# Side-chain changes in a minibinder against a SnoaL-like domain

The target is a SnoaL-like domain-containing protein from Cytophagales.

Target sequence: MDSYQAKKLVTDYIEAYNRFDVAGMMAPLHDEVTFRNVAGGEVSLTTHGKAEFQAQAEQAKQYFSQREQRVTDWQIADNRVEVLIDYSAVAAMDFPNGLKTGDTLQLQGKSVFQFADGKIIAIDDIS

Starting minibinder: GRDPNFKASITMSAENARRIYEEMREKYGVDDELELVYLEDGRGRLQFFSPRMYYALLKDIIEYFRNQ

The predicted pose of the binder on its target:
């Protein structure tokens, strides 16, 4: 897969995320896609296949009224794209830990994308 | 200790930020891993300098949904 095609798939995915568009996030995904969230060196969430990804992505929409992944750097290699991301969000609900509706969060992180059959087959969100 | 490659923050009311800061300091001893800053608009910001402190707070969010 050439670098232009890889970058387009990742761009489409991130832009859909920012729009709360789960169907748009799924369009560039392989049927066998794996997703992992790695927080503080530990895997906190894993999904296998589009159905599990979709269920989790739909559930995640309820936590924030605004969310954005802003890419600050690209590193593109053979079948692998790494992006550095400034993540921001606005809480849509009150949480038991004291976070309240309207509170804002900011976090820097990295996402790693891998490809097969012209589609995204692995996503690791690392923070 | 501080992780120089880790940056996160949460901005909220000053009263809520102070309450959460005091609770986390009491529970975890957060002298150099968490700071409370008051903003010009009167809000408070919790600035996190380690994944440990940030994800300690987020653990309750994850458990909330898993226990619902």

Every structure and outcome described here is a computed prediction, and none has been measured.

## 1. Leu57→Tyr, Leu58→Met and Phe65→Leu

This variant shows improved predicted binding and becomes the template, the design on which further changes are made. In the binder's second helix, Tyr57 keeps leucine's packing and backbone hydrogen bond with target Asn97, which Met58 now grazes. Loop residue Leu65 rests on target Tyr63 as phenylalanine did, and binder Ile10 gains contact with target Leu105. The fit may be closer, but no single change can be credited.

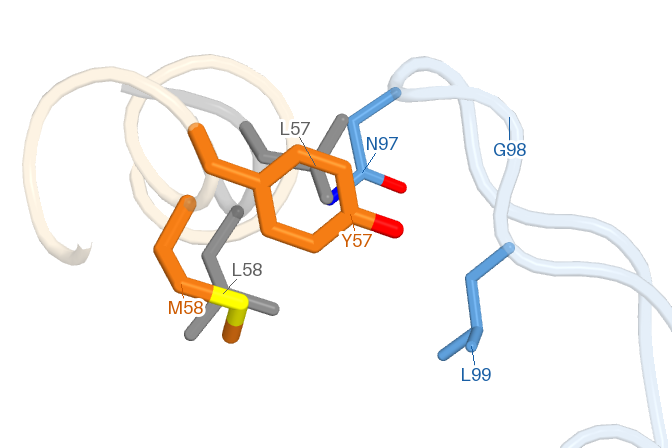
Leu57→Tyr and Leu58→Met near target Asn97, Gly98 and Leu99, with old side chains gray, new ones orange and target residues blue. Each close-up shows one of several predicted models, with close polar atoms joined by dashes; the text follows the consensus of the predictions, so the two can differ.

## 2. Ala8→Gly, Thr11→Pro and Arg66→His

These changes are predicted to be highly detrimental to binding, and no reliable pose emerges. In the template's first strand, Ala8 packs on target Leu107 and Thr11 pairs its backbone with target Thr104, while loop residue Arg66 lies against target Ser44. Glycine favors strands poorly and proline has no amide hydrogen to donate, so disrupted strand pairing is a plausible cause.

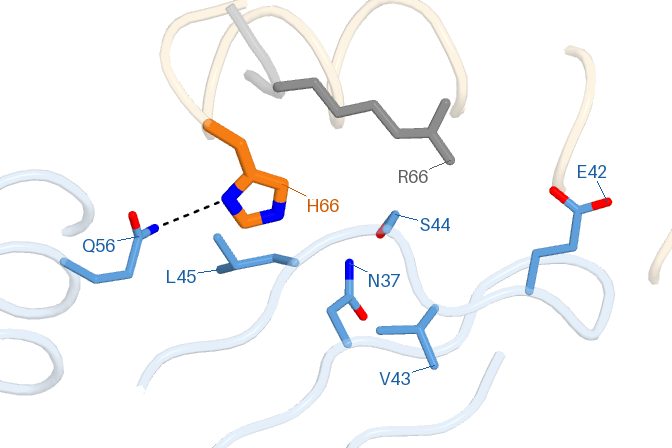
Arg66→His near target Asn37, Ser44 and Leu45.

## 3. Ala8→Ser, Tyr55→Pro and Met58→Leu

Versus the template, this variant is probably a much weaker binder. Ser8 still touches target Leu107 and adds a hydrogen bond to the backbone of target Gln108. However, Pro55 loses tyrosine's packing on target Ala39 and Gly40, and Leu58 has no steady contact. The pose shifts, and binder Lys7 loses its backbone pairing with Gln108. Proline may both vacate a useful site and distort the second helix.

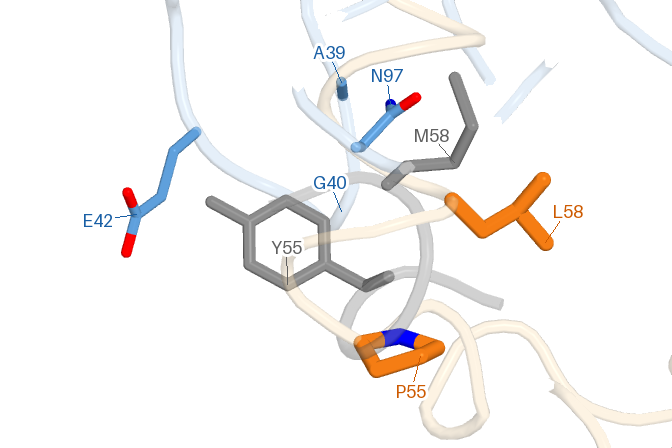
Tyr55→Pro and Met58→Leu near target Ala39, Gly40, Glu42 and Asn97.

## 4. Met58→Phe, Tyr64→Val and Arg66→Thr

Following these changes, the target is expected to be bound less well than by the template. Phe58 packs more fully on target Asn97, and Thr66 trades target Ser44 for a hydrogen bond to target Asn37. In the shifted pose, loop residue 64 leaves target Met93 and Pro96 for target Tyr63 and Phe64. The new contacts may not compensate for removing its broad aromatic ring.

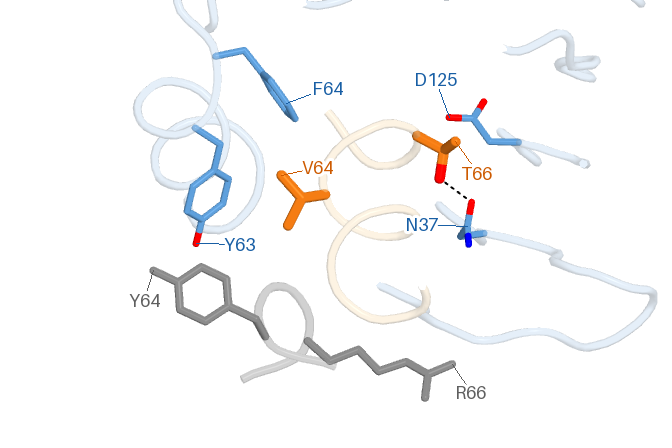
Tyr64→Val and Arg66→Thr near target Asn37, Tyr63, Phe64 and Asp125, with the old binder laid onto the new pose.

## 5. Ala8→Met and Asn16→Leu

The variant shows greatly reduced predicted binding, with no dependable pose. In the template, Ala8 sits against target Leu107, and Asn16, in the first helix, brushes target Gly98 and Lys100. Methionine might crowd the paired strands, and leucine cannot form side-chain hydrogen bonds, but neither explanation can be checked without a pose.

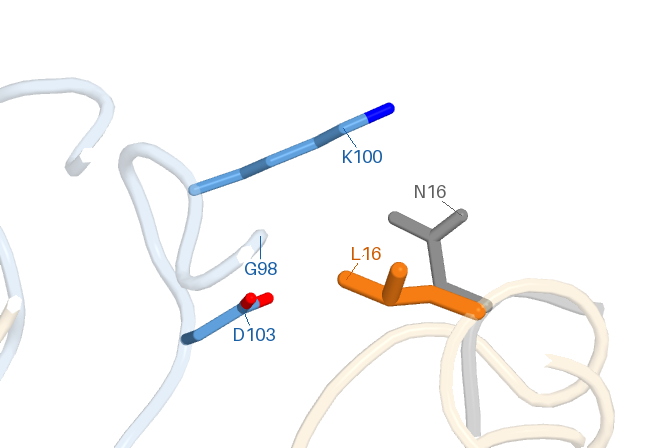
Asn16→Leu near target Gly98, Lys100 and Asp103, with the variant laid onto the template's pose.

## 6. Asn16→Tyr and Ile61→Leu

Applied to the template, this pair is predicted to be detrimental to binding. Tyr16 packs on target Lys100, which asparagine only skimmed. Loop residue Leu61 keeps target Phe95 and Asn97 but loses isoleucine's contact with target Leu99. Binder Met12 and Arg66 also leave target Asp103 and Ser44, respectively. Side-chain shape may matter at position 61, although Tyr16 could equally be responsible.

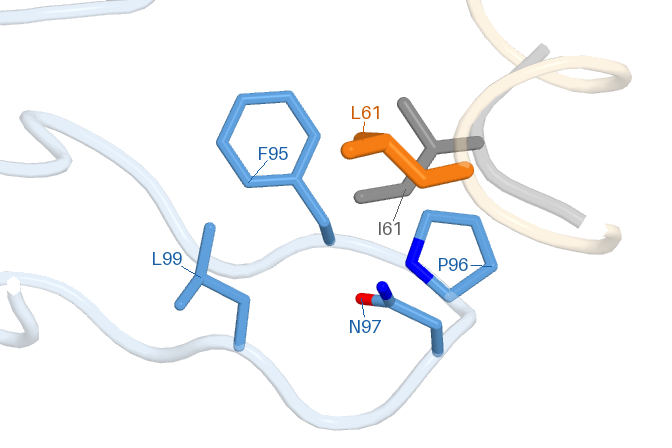
Ile61→Leu near target Phe95, Pro96, Asn97 and Leu99.

## 7. Lys7→Ser and Arg66→Lys

This variant probably binds about as well as the template, which is retained. Ser7 preserves the first strand's pairing with target Gln108, a main-chain interaction that does not require lysine. Lys66 keeps the positive charge but only grazes target Ser44, suggesting that arginine's packing there contributes little.

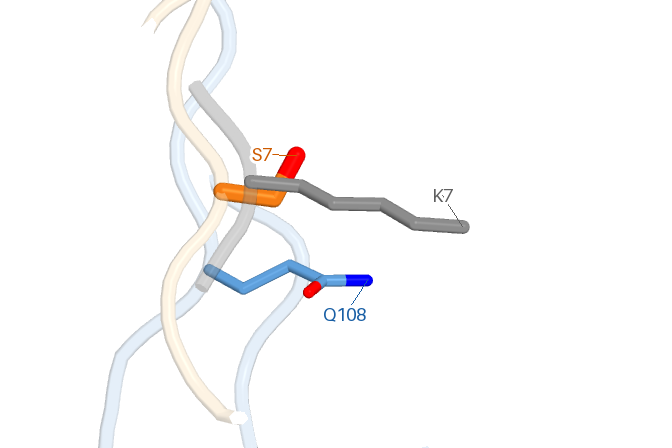
Lys7→Ser beside target Gln108.

## 8. Tyr55→Gln and Ile61→Asn

After these changes, the target is expected to be bound far less well. Gln55 touches target Ala39 but no longer Gly40. Asn61 hydrogen-bonds to target Asn97 and touches Pro96, giving up the target's nonpolar Phe95 and Leu99. The pose shifts, and binder Tyr57 loses its backbone bond to Asn97. Polar amides seem poor substitutes for nonpolar packing at one or both sites.

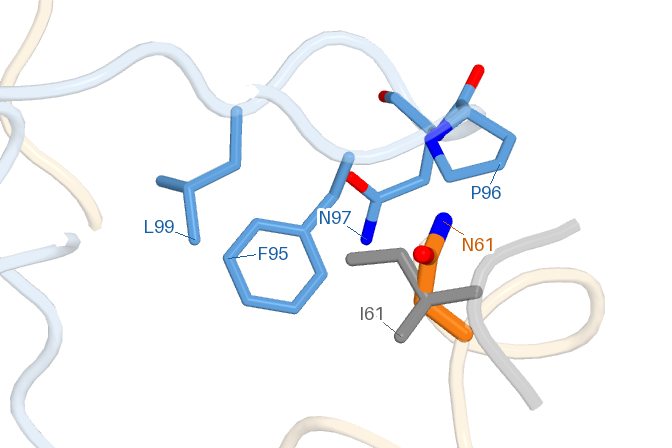
Ile61→Asn near target Phe95, Pro96, Asn97 and Leu99.

## 9. Ile10→Val and Phe49→Tyr

This variant shows improved predicted binding and is the new template. In the first strand, Val10 packs on both Leu99 and Leu105 of the target, where the template's isoleucine packed only on Leu105. Binder Lys7 also gains packing on target Gln108. Valine keeps the β-branching that suits a strand and may fit better between the leucines. Loop position 49 makes no steady target contact with either ring, though an indirect effect remains possible.

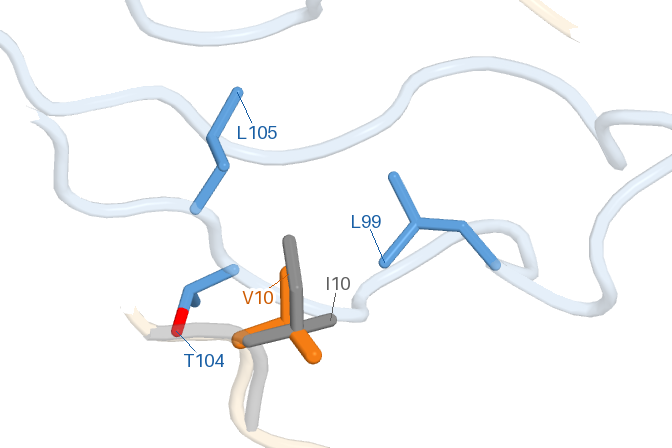
Ile10→Val near target Leu99, Thr104 and Leu105.

## 10. Val30→Phe, Val37→Glu and Pro51→Gly

These changes are predicted to be beneficial for binding, and all three enter the template. They lie in a loop, the second strand and the second helix, respectively, and none steadily touches the target before or after. The pose nevertheless shifts. Binder Ile61 gains target Pro96 and binder Tyr64 gains target Tyr63 and Phe95, while binder Asp60 and Leu65 lose their packing on Pro96 and Tyr63, respectively. An adjustment within the binder's fold may be responsible, but the contacts do not reveal which change matters.

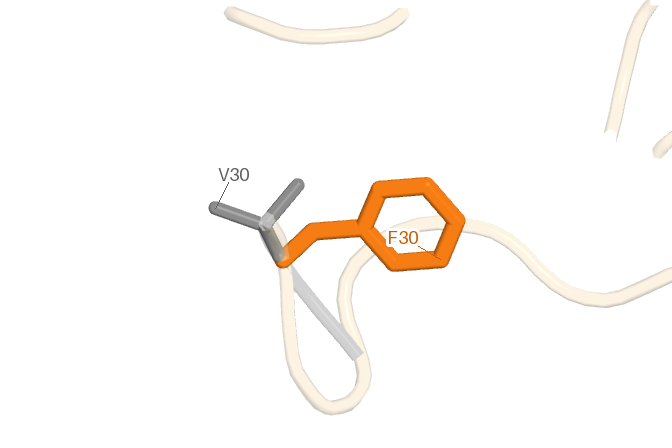
Val30→Phe, with no target residue close enough to be drawn.

## 11. Thr11→Tyr, Asp60→Met and Arg66→His

Against the template, this variant is probably much the weaker binder. Tyr11 keeps the backbone pairing with target Thr104 and adds packing on it and on target Gln106. Loop residue Met60 packs on target Pro96, which aspartate only brushed, while His66 loses arginine's contact with target Phe35. Binder Val10 loses target Leu99 and Leu105, and binder Ile61 loses Pro96. The larger side chains may displace more valuable contacts made by their neighbors.

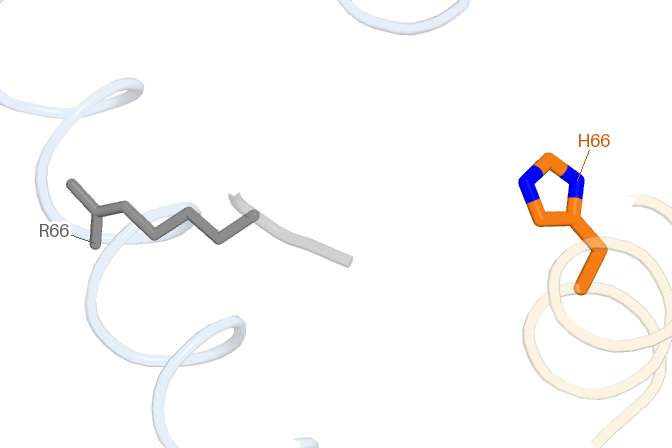
Arg66→His, with the old binder laid onto the new pose and no target residue close enough to be drawn.

## 12. Asp60→Leu and Ile62→Leu

With these loop changes, the target is expected to be bound less well. Leu60 packs on target Pro96 and Asn97, whereas Leu62 only skims target Ala39, on which isoleucine packed, and Ser44. The pose shifts, and binder Tyr64 exchanges target Tyr63 for Pro96. As in step 11, a nonpolar residue at position 60 reaches Pro96 while binder Ile61 loses it, suggesting competition for the same surface.

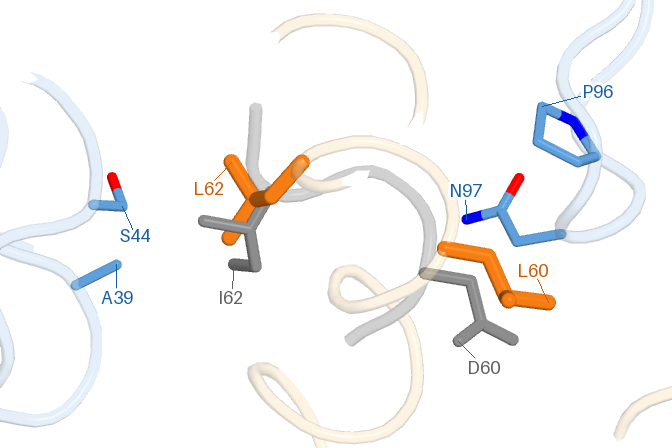
Ile62→Leu and Asp60→Leu near target Ala39, Ser44, Pro96 and Asn97.

## 13. Tyr54→Leu and Met58→Lys

The variant shows sharply reduced predicted binding. In the second helix, Leu54 keeps tyrosine's contact with target Leu107. Lys58 hydrogen-bonds to target Ser127, replacing methionine's light contacts with target Asn97 and Leu105. The pose shifts, and binder Ile61, Ile62 and Tyr64 lose target Pro96, Ala39 and Tyr63, respectively. A charge near the target's leucines may be costly, as may the loss of the ring at position 54.

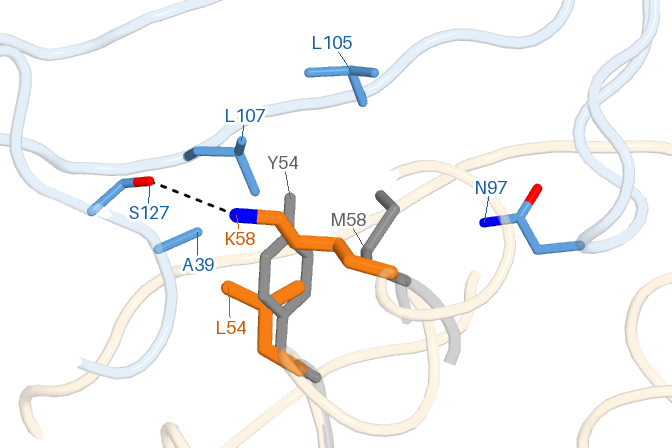
Met58→Lys and Tyr54→Leu near target Ala39, Asn97, Leu105, Leu107 and Ser127.

## 14. Tyr64→Gly and Arg66→Leu

This pair is predicted to be strongly detrimental to binding. Tyr64 packed on target Tyr63 and Phe95, whereas glycine scarcely reaches Tyr63. Leu66 moves from target Phe35 to Ser44 and Leu45, and binder Ile61 trades target Pro96 for Leu99. Removing the ring probably sacrifices aromatic packing and loosens the loop. This agrees with step 4, although position 66 changes in both variants.

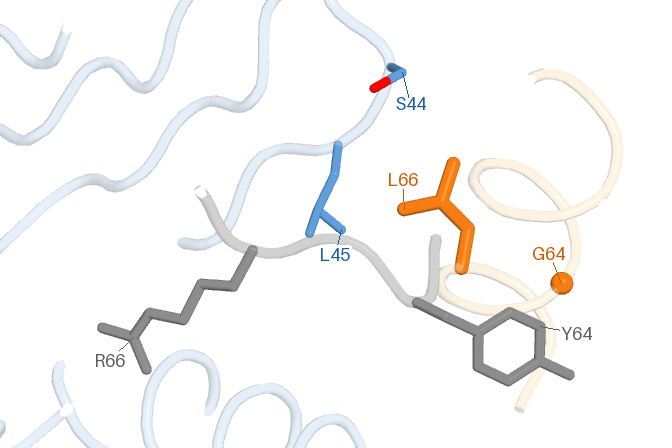
Arg66→Leu and Tyr64→Gly with target Ser44 and Leu45, the old binder laid onto the new pose.

## 15. Ser50→Pro, Tyr57→Leu and Arg66→Lys

Compared with the template, this variant is probably a far weaker binder. Loop position 50 remains without steady target contact, and Lys66 leaves target Phe35 to graze Asn37 and Asp125. Leu57 loses both the packing and the backbone bond with target Asn97. Binder Val10, Tyr55 and Ile61 lose target Leu99, Ala39 and Phe95, respectively. Leu57 did engage Asn97 in the starting design, and Lys66 was tolerated in step 7, so proline just before the second helix is a suspect, though an unproven one.

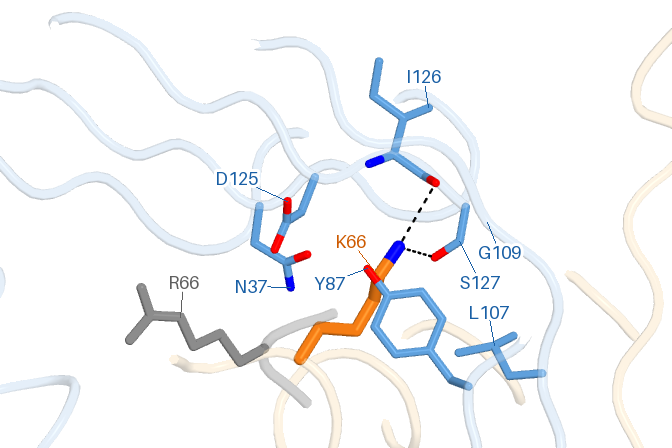
Arg66→Lys near target Asn37, Tyr87, Asp125 and Ser127.

## 16. Arg43→Met, Tyr57→Lys and Leu65→Phe

Following these changes, the target is expected to be bound much less well. Met43, in the third strand, loses arginine's slight contact with target Thr104. Lys57 hydrogen-bonds with target Asn97 but lacks tyrosine's packing. Phe65 goes well beyond leucine's light contacts, packing on target Phe64, Tyr87, Ser88, Ala89 and Leu105 and bonding through its backbone to target Tyr17. Binder Ile61 and Ile62 lose target Pro96 and Ala39, so accommodating the ring may come at the expense of the surrounding loop.

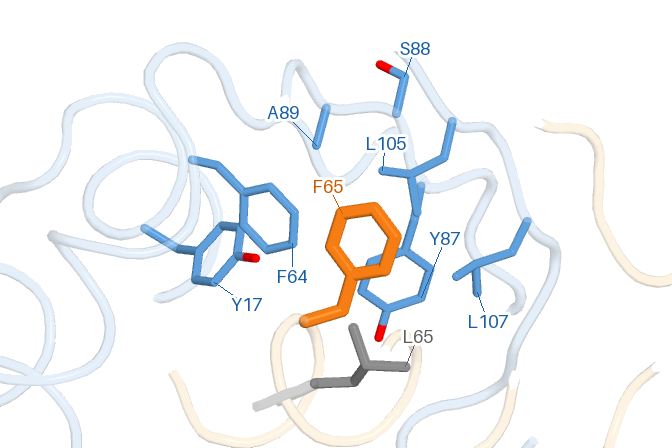
Leu65→Phe near target Tyr17, Phe64, Tyr87, Ala89 and Leu105.

## 17. Ser9→Gln and Val10→Ser

The variant shows greatly reduced predicted binding. Gln9 keeps the first strand's backbone pairing with target Gln106 and adds packing and a further hydrogen bond to it. Ser10 makes only glancing contact with target Leu99 and Leu105, on which valine packed. The pose shifts, loosening the contacts of binder Ile61, Ile62 and Tyr64 and bringing binder Arg19 near the like charge of target Lys100. A small polar residue is probably a poor match for these leucines.

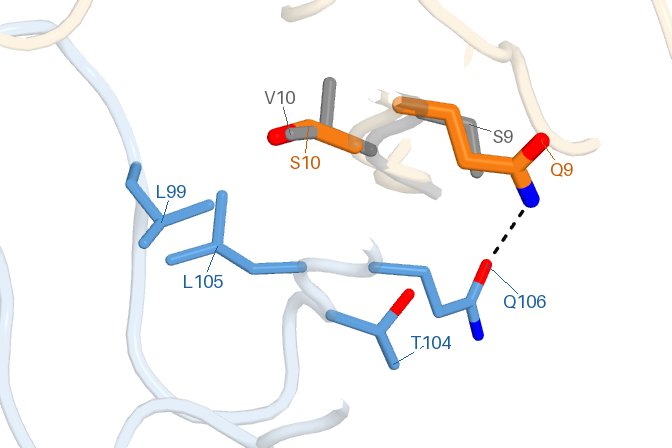
Ser9→Gln and Val10→Ser near target Leu99, Thr104, Leu105 and Gln106.

## The final design and the target's preferences

The best design is the template from step 10, which carries the changes of steps 1, 9 and 10. It is predicted to bind far better than the starting design, with a confidently modelled interface.

Final minibinder: GRDPNFKASVTMSAENARRIYEEMREKYGFDDELELEYLEDGRGRLQFYSGRMYYAYMKDIIEYLRNQ

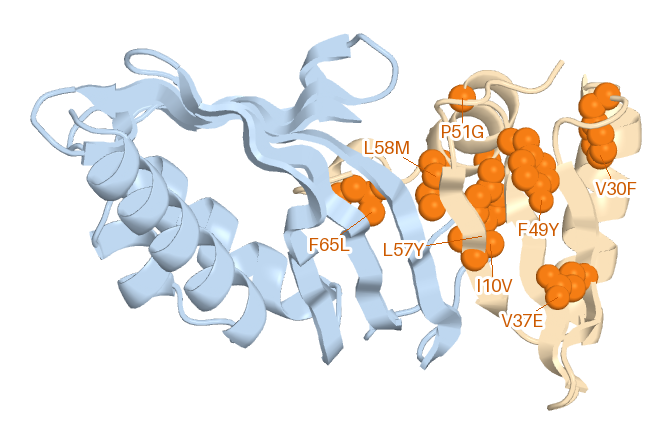
The whole final complex, with the target pale blue, the binder pale orange and side chains that differ from the start as orange spheres.

The predictions favor a binder strand whose positions 7, 9 and 11 pair through the backbone with target Gln108, Gln106 and Thr104. Position 7 accepts lysine or serine. Between these, the preferred residues appear to be a small alanine at 8, against target Leu107, and a β-branched nonpolar valine at 10, against target Leu99 and Leu105. Binder Met12 and Asn16 extend the interface to target Asp103 and the backbone of Gly98.

In the second helix, the favored design places tyrosines at 54, 55 and 57. These meet target Leu107, the Ala39–Gly40–Ser127 patch and Asn97, respectively, with uncharged methionine beside them at 58. The following loop appears to need nonpolar packing, with Ile61 on target Phe95, Pro96 and Asn97, Ile62 on target Ala39, and an aromatic residue at 64 on target Tyr63 and Phe95. Binder Arg66 and Asn67 complete the interface at target Phe35, Gln69 and Asp125.

The predictions disfavor proline in the pairing strand or at 55, polar replacements at 10 and 61, small residues at 64, and large nonpolar ones at 60. These preferences are inferred from combined changes, so none is established alone. Across the steps, added contacts seldom appear to make up for disturbing the existing strand and loop packing.